Designing an antibody Fv against ATP phosphoribosyltransferase

A protein surface that mixes acidic, basic and nonpolar groups sets a binder a difficult chemical problem. Charged groups give up favorable interactions with water as they are buried, so they generally need partners, while the nonpolar patches between them need side chains of matching shape. Such a surface was presented here by ATP phosphoribosyltransferase from Pseudomonadota, an enzyme of histidine biosynthesis.

The target sequence, possibly a single domain of the enzyme, was: MLARRIQSVQQAQERKYIVFHAPKSALERIAQKLPGAESPTILPLPGSSDKVAVHVVSSERVFWNTLETIQELGASSILVLPIEKMLE

The starting antibody Fv was: VH: DVQLQESGPSLVKPSQTLSLTCSVTGDPNRGRLWSWIRKFPGNRLEYMGYVDIDGDTLYNPSLKSRISITRDTSKNQYYLDLNSVTTEDTATYYCANGRLQYWGQGTLVTVSA VL: DIVLTQSPATLSVTPGNSVSLSCRASQSVSDYLHWYQQKSHESPRLLIKAASTRLSGIPSRFSGSGSGTDFTLSINSVETEDFGMYFCQQSLDGVKTFGGGTKLEIK

Computed backbone of the complex, before any changes:
């Protein structure tokens, strides 16, 4: 019980919640650059049929060069958010 | 502050391989894509493809069997090889970053017997 | 392939007048459309990204508009340094494509 609570906090501190916009055609290549990311949430954007919002939890520490890579693959409006708590 | 410079031969014979080097100076860009673009006589631009820091590539399907883009991250250099060239491959060749914001000066390559 | 058609092919203008350059995509590219200027013996220079976002250092007389398939680059009060080629470029696909260009020349 206590070990699970400590592990949950440690996972939240090591992982980030990443939100961005991307073209549908780039999703596979972007996903390859976010290792350990679980199934992303894909949301439609109003007024666009070819661009989506992507929400994903990274399983690894996110570095600036990773963000710059996905930006060059077509990601935009990139937010990296801390996770206060997460339960798997 | 990022600067790109193309180098290589200006004349290549038909059926040979065109080989160019892109040298990048300034802020080293780990995790960035590096692209090759060419401009034909008559002002038509063609995107050829990219290589990224992991060595993953994307090629224009029109060139897929003939093109190879590679890199040497220790030298911050990126390479274009285009096999089996013809006179129709005569163009000015540019390297650029993945978002095509920073470009080299371009190098004219003529394919002629 | 996404084809970008630019019109007109050539625009002749007297400095001080305003012009609009057209780029039409064969299918929607959302806002993944960019504008470049290329002067003689120079590399392309990115002016406008994402249809309407002017890059830092680009004069305010340049503006972009449109989304989907129809895009416009406007130059208000053309100056002598503005003459040259203008290209649109789409980045919706990983394999980018360019328009055929519009030559802006002195009348």
């Amino acid at each position: 019980m206590l070990a699970r609570r400590i592990q949950s906090v440690q996972q939240a501190q090591e992982r980030k919640y990443i939100v961005f916009h991307a073209p549908k055609s780039a999703l596979e290549r972007i996903a390859q650059k976010l290792p350990g990311a679980e199934s992303p949430t894909i949301l439609p954007l109003p007024g666009s049929s070819d661009k989506v919002a992507v929400h994903v939890v990274s399983s690894e520490r996110v570095f600036w060069n990773t963000l710059e890579t996905i930006q060059e693959l077509g990601a935009s409006s990139i937010l990296v958010l801390p996770i206060e708590k997460m339960l798997e | 502050d990022v600067q790109l410079q193309e180098s290589g031969p200006s004349l290549v014979k038909p059926s040979q391989t065109l080989s160019l080097t892109c040298s990048v100076t300034g802020d080293p860009n780990r995790g960035r894509l590096w692209s090759w673009i060419r401009k034909f006589p008559g002002n038509r631009l063609e995107y050829m493809g990219y290589v990224d820091i992991d060595g993953d590539t994307l090629y224009n399907p029109s060139l897929k069997s003939r093109i190879s883009i590679t890199r040497d991250t220790s030298k911050n250099q990126y390479y274009l090889d285009l096999n089996s060239v013809t006179t129709e491959d005569t163009a000015t060749y540019y390297c650029a970053n993945g978002r095509l914001q920073y470009w080299g000066q371009g190098t004219l390559v003529t394919v002629s017997a | 392939d996404i084809v970008l058609t630019q019109s007109p092919a050539t625009l002749s203008v007297t400095p001080g007048n305003s012009v609009s350059l057209s780029c039409r995509a064969s299918q929607s590219v959302s806002d993944y459309l960019h504008w470049y200027q290329q002067k003689s013996h120079e590399s392309p220079r990115l002016l406008i990204k994402a249809a309407s976002t002017r890059l830092s250092g680009i004069p305010s007389r340049f503006s972009g508009s449109g989304s989907g398939t129809d895009f416009t680059l406007s130059i208000n009060s053309v100056e002598t340094e503005d003459f040259g080629m203008y290209f649109c470029q789409q980045s919706l696909d990983g394999v980018k494509t360019f328009g055929g260009g519009t030559k802006l020349e002195i009348k």

All structures and binding effects described here, however plausible, were computed predictions and were not measured. The prefixes H: and L: mark the antibody's heavy and light chains, and residues without a prefix belong to the target. Numbering is sequential along each chain and follows no antibody convention.

In the starting model, heavy-chain CDR-H1 and CDR-H3 met a target helix carrying Thr69, Gln71, Glu72 and Leu73, while CDR-H2 faced the helical residues Arg29 and Lys33. The light chain touched Pro23, Ser25, Asp50, Lys51 and Gly74. Each candidate was made from, and compared with, the best design so far, called the reference.

1. Per the model, L:Gly94Leu in CDR-L3 probably raised affinity for the target. Glycine had made no lasting contact, whereas leucine packed against Ala26 and Arg29. The nonpolar stem of an arginine can serve as a packing surface, so the gain plausibly came from covering it and the nearby alanine. CDR-H1 also rearranged: H:Gly31 lost its hydrogen bonds to Thr69, and H:Arg32 traded its salt bridge with Glu72 for a backbone hydrogen bond to that residue and packing on Glu68 and Thr69. This candidate became the reference.

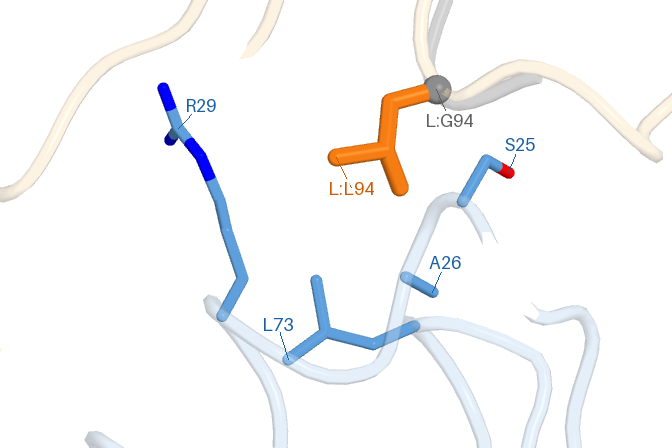
L:Gly94Leu is shown near Ala26, Arg29 and Leu73, with the old side chain gray, the new one orange and target residues blue, as in all the close-ups. The close-ups each come from a single predicted structure, whose polar contacts are dashed; the discussion ignores those that don't recur across predictions.

2. The candidate combining H:Asp54Tyr, H:Leu58Tyr and L:Tyr32Lys was predicted to perform far worse than the reference. It could not be placed reliably on the target, so its contacts were unknown. Previously, H:Asp54 had formed a salt bridge with Lys33, H:Leu58 had rested on Arg29, and L:Tyr32 had packed on Pro23 and Lys51 while hydrogen-bonding to the Gly74 backbone. Removing an acid from one target lysine and introducing a base beside another may both have hurt, but the effects could not be separated.

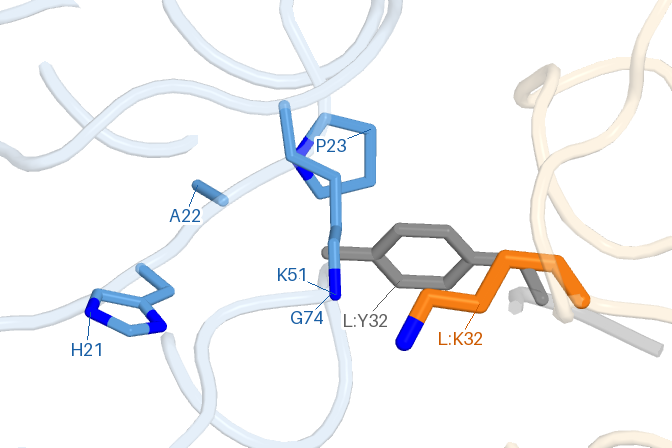
L:Tyr32Lys is shown with Pro23, Lys51 and Gly74.

3. With H:Gly31Ser and L:Leu92Phe, the predicted affinity improved. In CDR-H1, serine formed a hydrogen bond to Glu72, which glycine had only grazed. In CDR-L3, phenylalanine kept the backbone hydrogen bond to Ser25 and the packing on Asp50, and extended that packing to Pro23 and Lys51. A broad ring is well suited to lying against proline and the stem of lysine, although this pair alone could not show which mutation mattered. Nearby, L:Tyr32 gained packing on Gly74 and L:Leu94 on Leu73, while L:Asp31 lost its salt bridge with Lys51. Both mutations entered the reference.

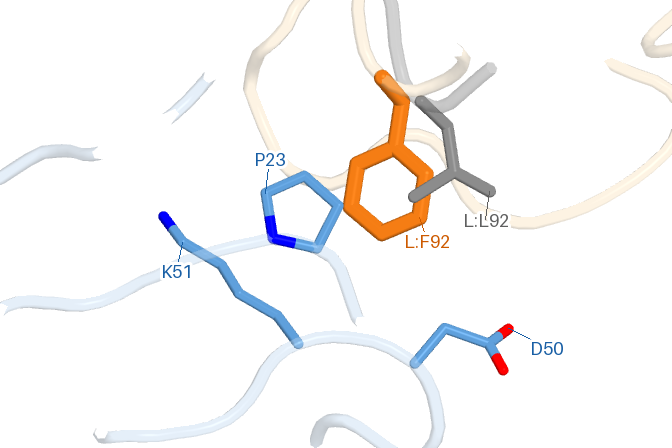
L:Leu92Phe is shown with Pro23, Asp50 and Lys51.

4. According to the model, H:Leu33Ile together with L:Leu94Gly probably lowered affinity sharply. The CDR-H1 isoleucine preserved the contacts with Glu72 and added packing on Leu73. Glycine, however, gave up Ala26 and Leu73 and scarcely reached Arg29. H:Arg32 lost contacts with Glu68 and Glu72, and the backbone hydrogen bond from H:Thr57 to Arg29 disappeared, although the L:Asp31 salt bridge returned. Given candidate 1, removal of L:Leu94 was the likelier cause, but the isoleucine was not tested alone.

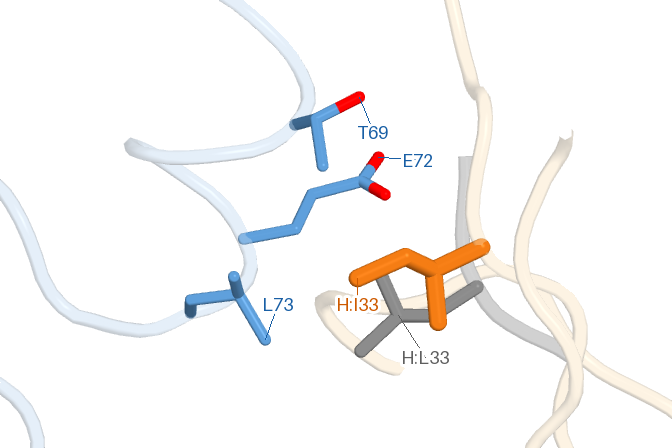
H:Leu33Ile is shown with Thr69, Glu72 and Leu73.

5. Against the target, the H:Tyr50Val, H:Asp52Asn and H:Leu58Asp candidate was predicted to fare much worse than the reference. No dependable complex emerged. In the reference, these CDR-H2 residues had respectively packed on Leu73, paired with Lys33 and packed on Arg29. The mutations shrank the first, neutralized the second and made the third acidic. Any attraction between the new aspartate and Arg29 apparently failed to compensate.

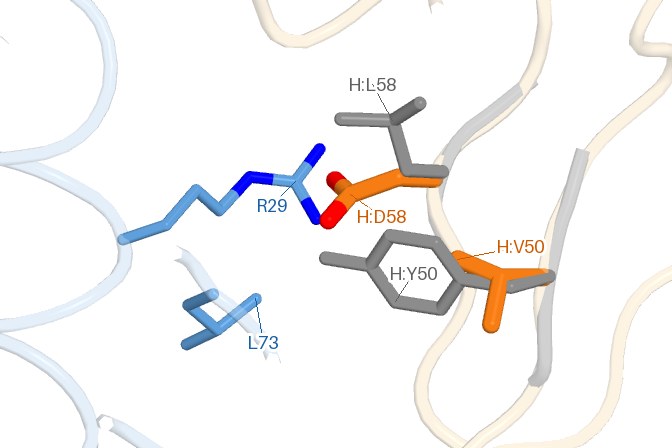
H:Leu58Asp and H:Tyr50Val are shown near Arg29 and Leu73, with the candidate superimposed on the reference pose.

6. For the H:Tyr50Gly, H:Asp52Asn and H:Leu58Gly candidate, the computed affinity declined steeply. Again the binding position was unresolved. Glycine removed the side chains that had covered Leu73 and Arg29, and may also have made CDR-H2 more flexible. Because this candidate and the previous one shared H:Asp52Asn, lost charge and lost packing remained equally possible explanations.

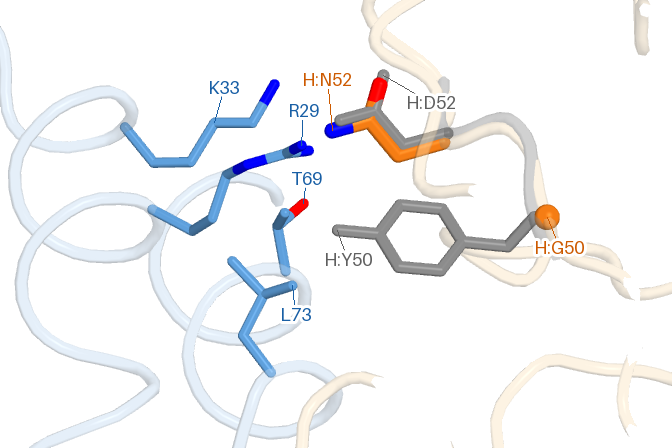
H:Asp52Asn and H:Tyr50Gly are shown near Arg29, Lys33, Thr69 and Leu73, with the candidate superimposed on the reference pose.

7. Per the model, H:Arg99Tyr in CDR-H3 probably left affinity about the same. Arginine had hydrogen-bonded to Gln71 and packed on both Gln71 and Glu72. Tyrosine kept the hydrogen bond and the packing on Glu72, which suggested that a positive charge was not required here despite the neighboring acid. The reference retained arginine.

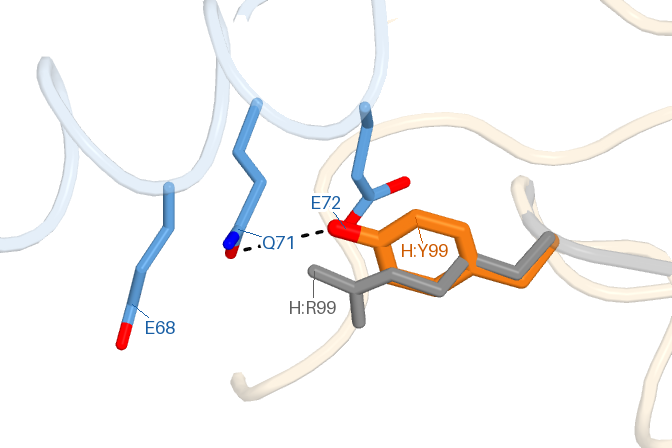
H:Arg99Tyr is shown with Glu68, Gln71 and Glu72.

8. The candidate carrying H:Asp56Arg, L:Phe92His and L:Leu94Thr performed far below the reference in the prediction. Its placement was too uncertain for contacts to be assigned. A salt-bridge partner of Lys33 had become a like charge, and the CDR-L3 side chains that covered Pro23, Ala26 and their neighbors had become smaller and more polar. Repulsion, poorer packing or both could have accounted for the loss.

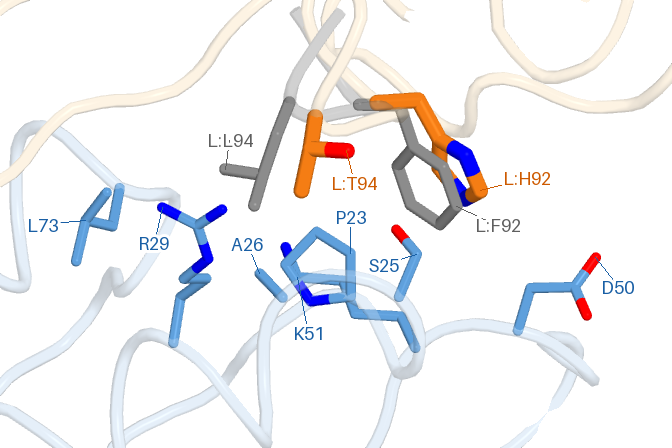
L:Phe92His and L:Leu94Thr are shown near Pro23, Ala26, Arg29, Lys51 and Leu73, with the candidate superimposed on the reference pose.

9. With H:Ile53Asp, H:Arg99Tyr and H:Gln101Asp, the modelled affinity rose. The tyrosine reproduced arginine's hydrogen bond to Gln71 and its packing on Gln71 and Glu72. H:Ile53 in CDR-H2 had only brushed Thr69, H:Gln101 in CDR-H3 had made no persistent contact, and neither new aspartate engaged the target steadily. The contacts therefore did not explain the gain. Since tyrosine alone had been neutral, one or both aspartates probably contributed, perhaps through overall charge or loop shape. All three mutations were carried forward.

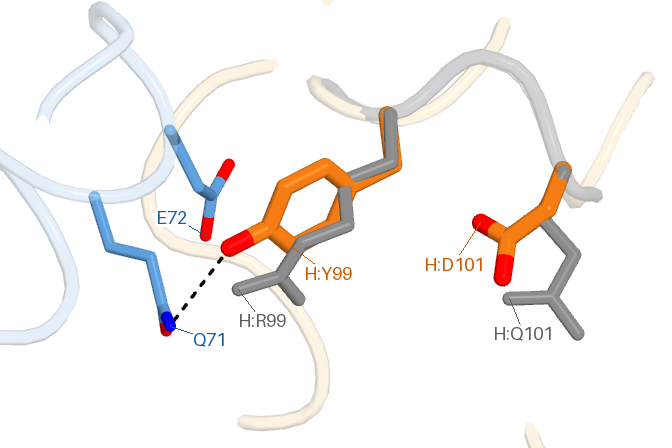
H:Arg99Tyr and H:Gln101Asp are shown with Gln71 and Glu72.

10. The model indicated that H:Ser31Lys probably lowered affinity. Serine's hydrogen bond to Glu72 was lost, and lysine found no stable partner in its place. An opposite charge near a glutamate thus did not guarantee a salt bridge, possibly because the long side chain fitted this position poorly. Serine was kept.

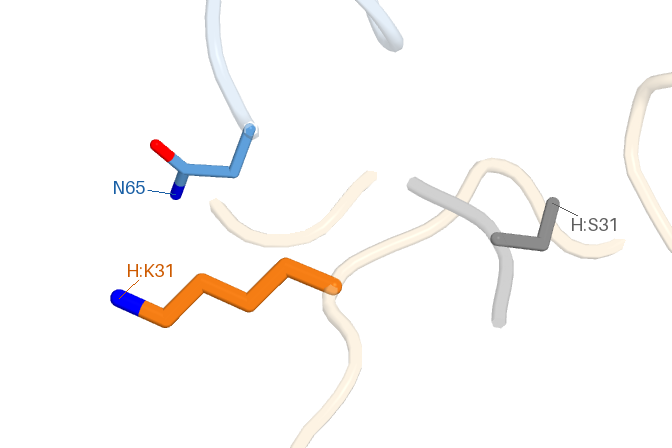
H:Ser31Lys is shown near Asn65, with the reference binder superimposed on the new pose.

11. Against the target, the L:Tyr32Phe and L:Leu94Ile candidate was computed to do far worse than the reference. In CDR-L1, phenylalanine still packed on Pro23 and Lys51, but it lacked the hydroxyl for the hydrogen bond to the Gly74 backbone and no longer packed on that residue. Isoleucine, which branches closer to the backbone than leucine, kept Arg29 but lost Ala26 and Leu73. L:Phe92 also lost Lys51, while H:Leu33 gained Leu73. Both substitutions were conservative, yet each removed specific contacts, and either could have driven the decline.

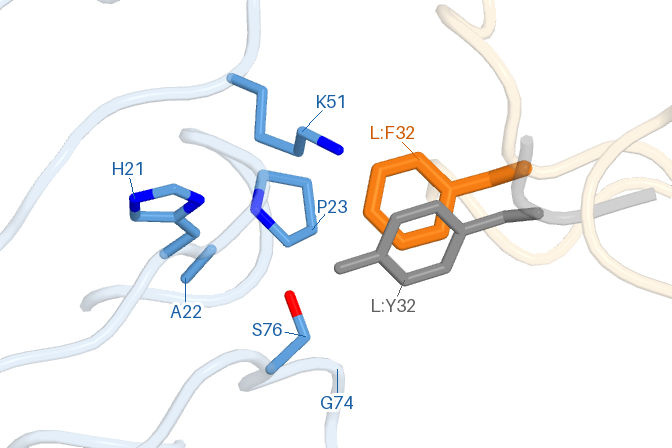
L:Tyr32Phe is shown with Pro23, Lys51 and Gly74.

12. For L:Tyr32Arg, the predicted affinity fell greatly. Arginine maintained the packing on Pro23 and Gly74 and even the hydrogen bond to the Gly74 backbone. However, it replaced the ring's packing on Lys51 with a positive charge close to that lysine. This single mutation suggested that the hydrogen bond was not sufficient and that a base was unsuitable here, consistent with candidate 2.

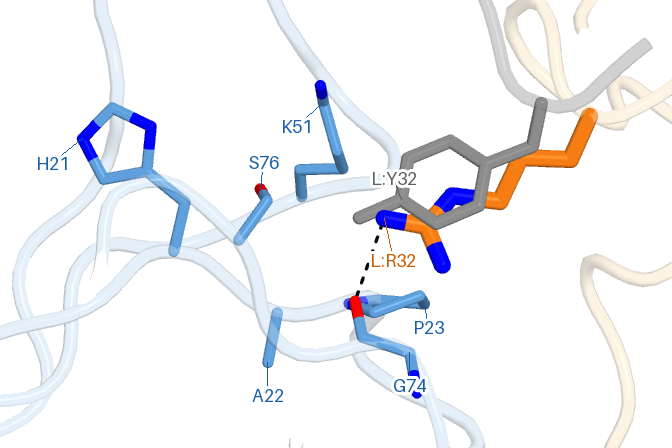
L:Tyr32Arg is shown with Pro23, Lys51 and Gly74.

13. Per the model, H:Ser31Ala, H:Arg32Gly and H:Tyr99Asp together probably caused a large drop in affinity. No trustworthy binding geometry was obtained. In the reference, H:Arg32 had lain along Asn65, Glu68 and Thr69 and formed a salt bridge with Glu68, interactions that glycine could not supply. Alanine could not replace serine's hydrogen bond, and aspartate would have brought negative charge toward Glu72. All three changes faced the same helix, and their individual costs were unknown.

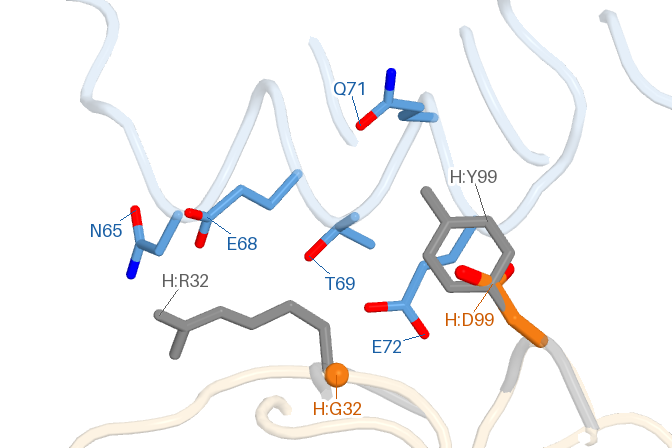
H:Arg32Gly and H:Tyr99Asp are shown near Asn65, Glu68, Thr69, Gln71 and Glu72, with the candidate superimposed on the reference pose.

14. The H:Thr57Gln candidate was predicted to perform on par with the reference. Both residues hydrogen-bonded to Arg29 through the CDR-H2 backbone, which probably explained why the side chain mattered so little. The mutation was not adopted.

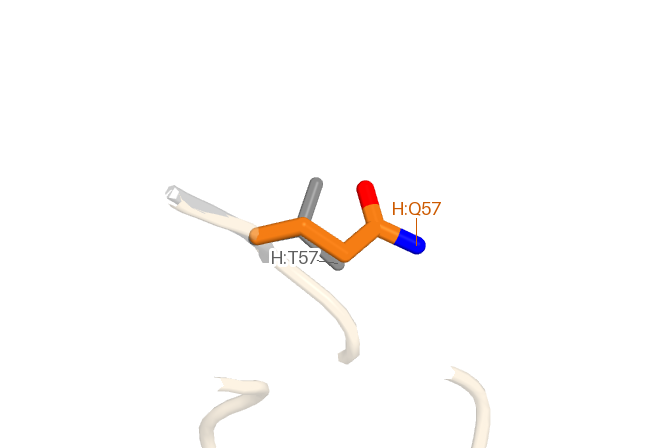
H:Thr57Gln is shown, with no target residue close enough to be drawn.

15. With H:Tyr99His, the computed affinity held steady. Histidine packed on Gln71 and Glu72 but lacked the hydrogen bond to Gln71. Arginine, tyrosine and histidine all offer a flat group, so packing appeared more relevant here than that bond. Tyrosine remained in the reference.

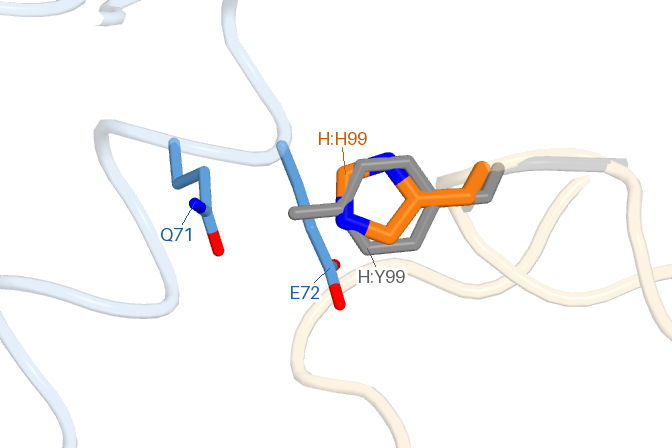
H:Tyr99His is shown with Gln71 and Glu72.

16. According to the model, H:Ser31Gly probably made little difference to affinity. Glycine lost the hydrogen bond and barely reached Glu72, so that bond seemed dispensable. By inference, L:Leu92Phe was the likelier source of the gain in candidate 3, and the penalty in candidate 10 reflected lysine's size or charge more than the missing bond. The reference kept serine.

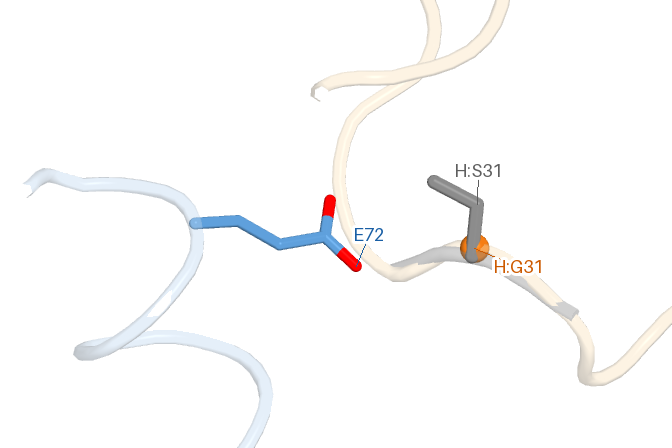
H:Ser31Gly is shown with Glu72.

17. Against the target, the H:Leu58Ala and L:Leu94Phe candidate was predicted to perform worse than the reference. Alanine made only marginal contact with Arg29, and H:Thr57 lost its backbone hydrogen bond to that residue. Phenylalanine packed on Arg29 but not on Ala26 or Leu73, so its greater bulk gave less coverage than leucine. Either mutation might have been responsible, and neither was retained.

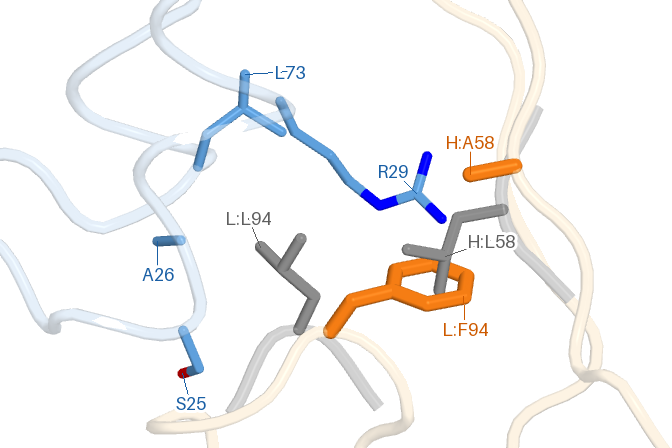
L:Leu94Phe and H:Leu58Ala are shown with Ala26, Arg29 and Leu73.

The best design overall was candidate 9, which carried H:Gly31Ser, H:Ile53Asp, H:Arg99Tyr, H:Gln101Asp, L:Leu92Phe and L:Gly94Leu. It was predicted to bind far better than the starting Fv, although its interface was modelled with only moderate confidence.

Its sequence was: VH: DVQLQESGPSLVKPSQTLSLTCSVTGDPNRSRLWSWIRKFPGNRLEYMGYVDDDGDTLYNPSLKSRISITRDTSKNQYYLDLNSVTTEDTATYYCANGYLDYWGQGTLVTVSA VL: DIVLTQSPATLSVTPGNSVSLSCRASQSVSDYLHWYQQKSHESPRLLIKAASTRLSGIPSRFSGSGSGTDFTLSINSVETEDFGMYFCQQSFDLVKTFGGGTKLEIK

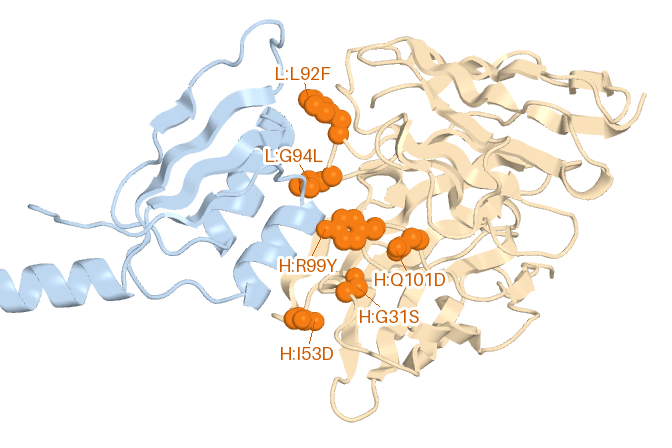
The whole final complex is shown with the target pale blue, the binder pale orange and the side chains that differ from the start as orange spheres.

For this target, the predictions favored well-fitted packing from the light chain. Leucine at L:94 covered Ala26, Arg29 and Leu73, phenylalanine at L:92 covered Pro23, Asp50 and Lys51, and tyrosine at L:32 lay against Pro23 and Lys51 while hydrogen-bonding to Gly74. In the heavy chain, they favored keeping H:Asp52, H:Asp54 and H:Asp56 around Lys33, H:Tyr50 against Leu73 and Arg29, H:Leu58 on Arg29, and H:Arg32 beside Glu68, although these were changed only in combinations. H:Leu33 maintained contact with Glu72, and the aspartates at H:53 and H:101 accompanied a gain without steadily touching the target.

There was more freedom at H:31, which accepted serine or glycine, at H:57, which bound through its backbone, and at H:99, which accepted arginine, tyrosine or histidine. The predictions argued most directly against a base at L:32, lysine at H:31 and glycine at L:94. With less certainty, they also disfavored other replacements for L:Leu94, removing or reversing the negative charges facing Lys33, and stripping away the side chains that covered Arg29 and Leu73.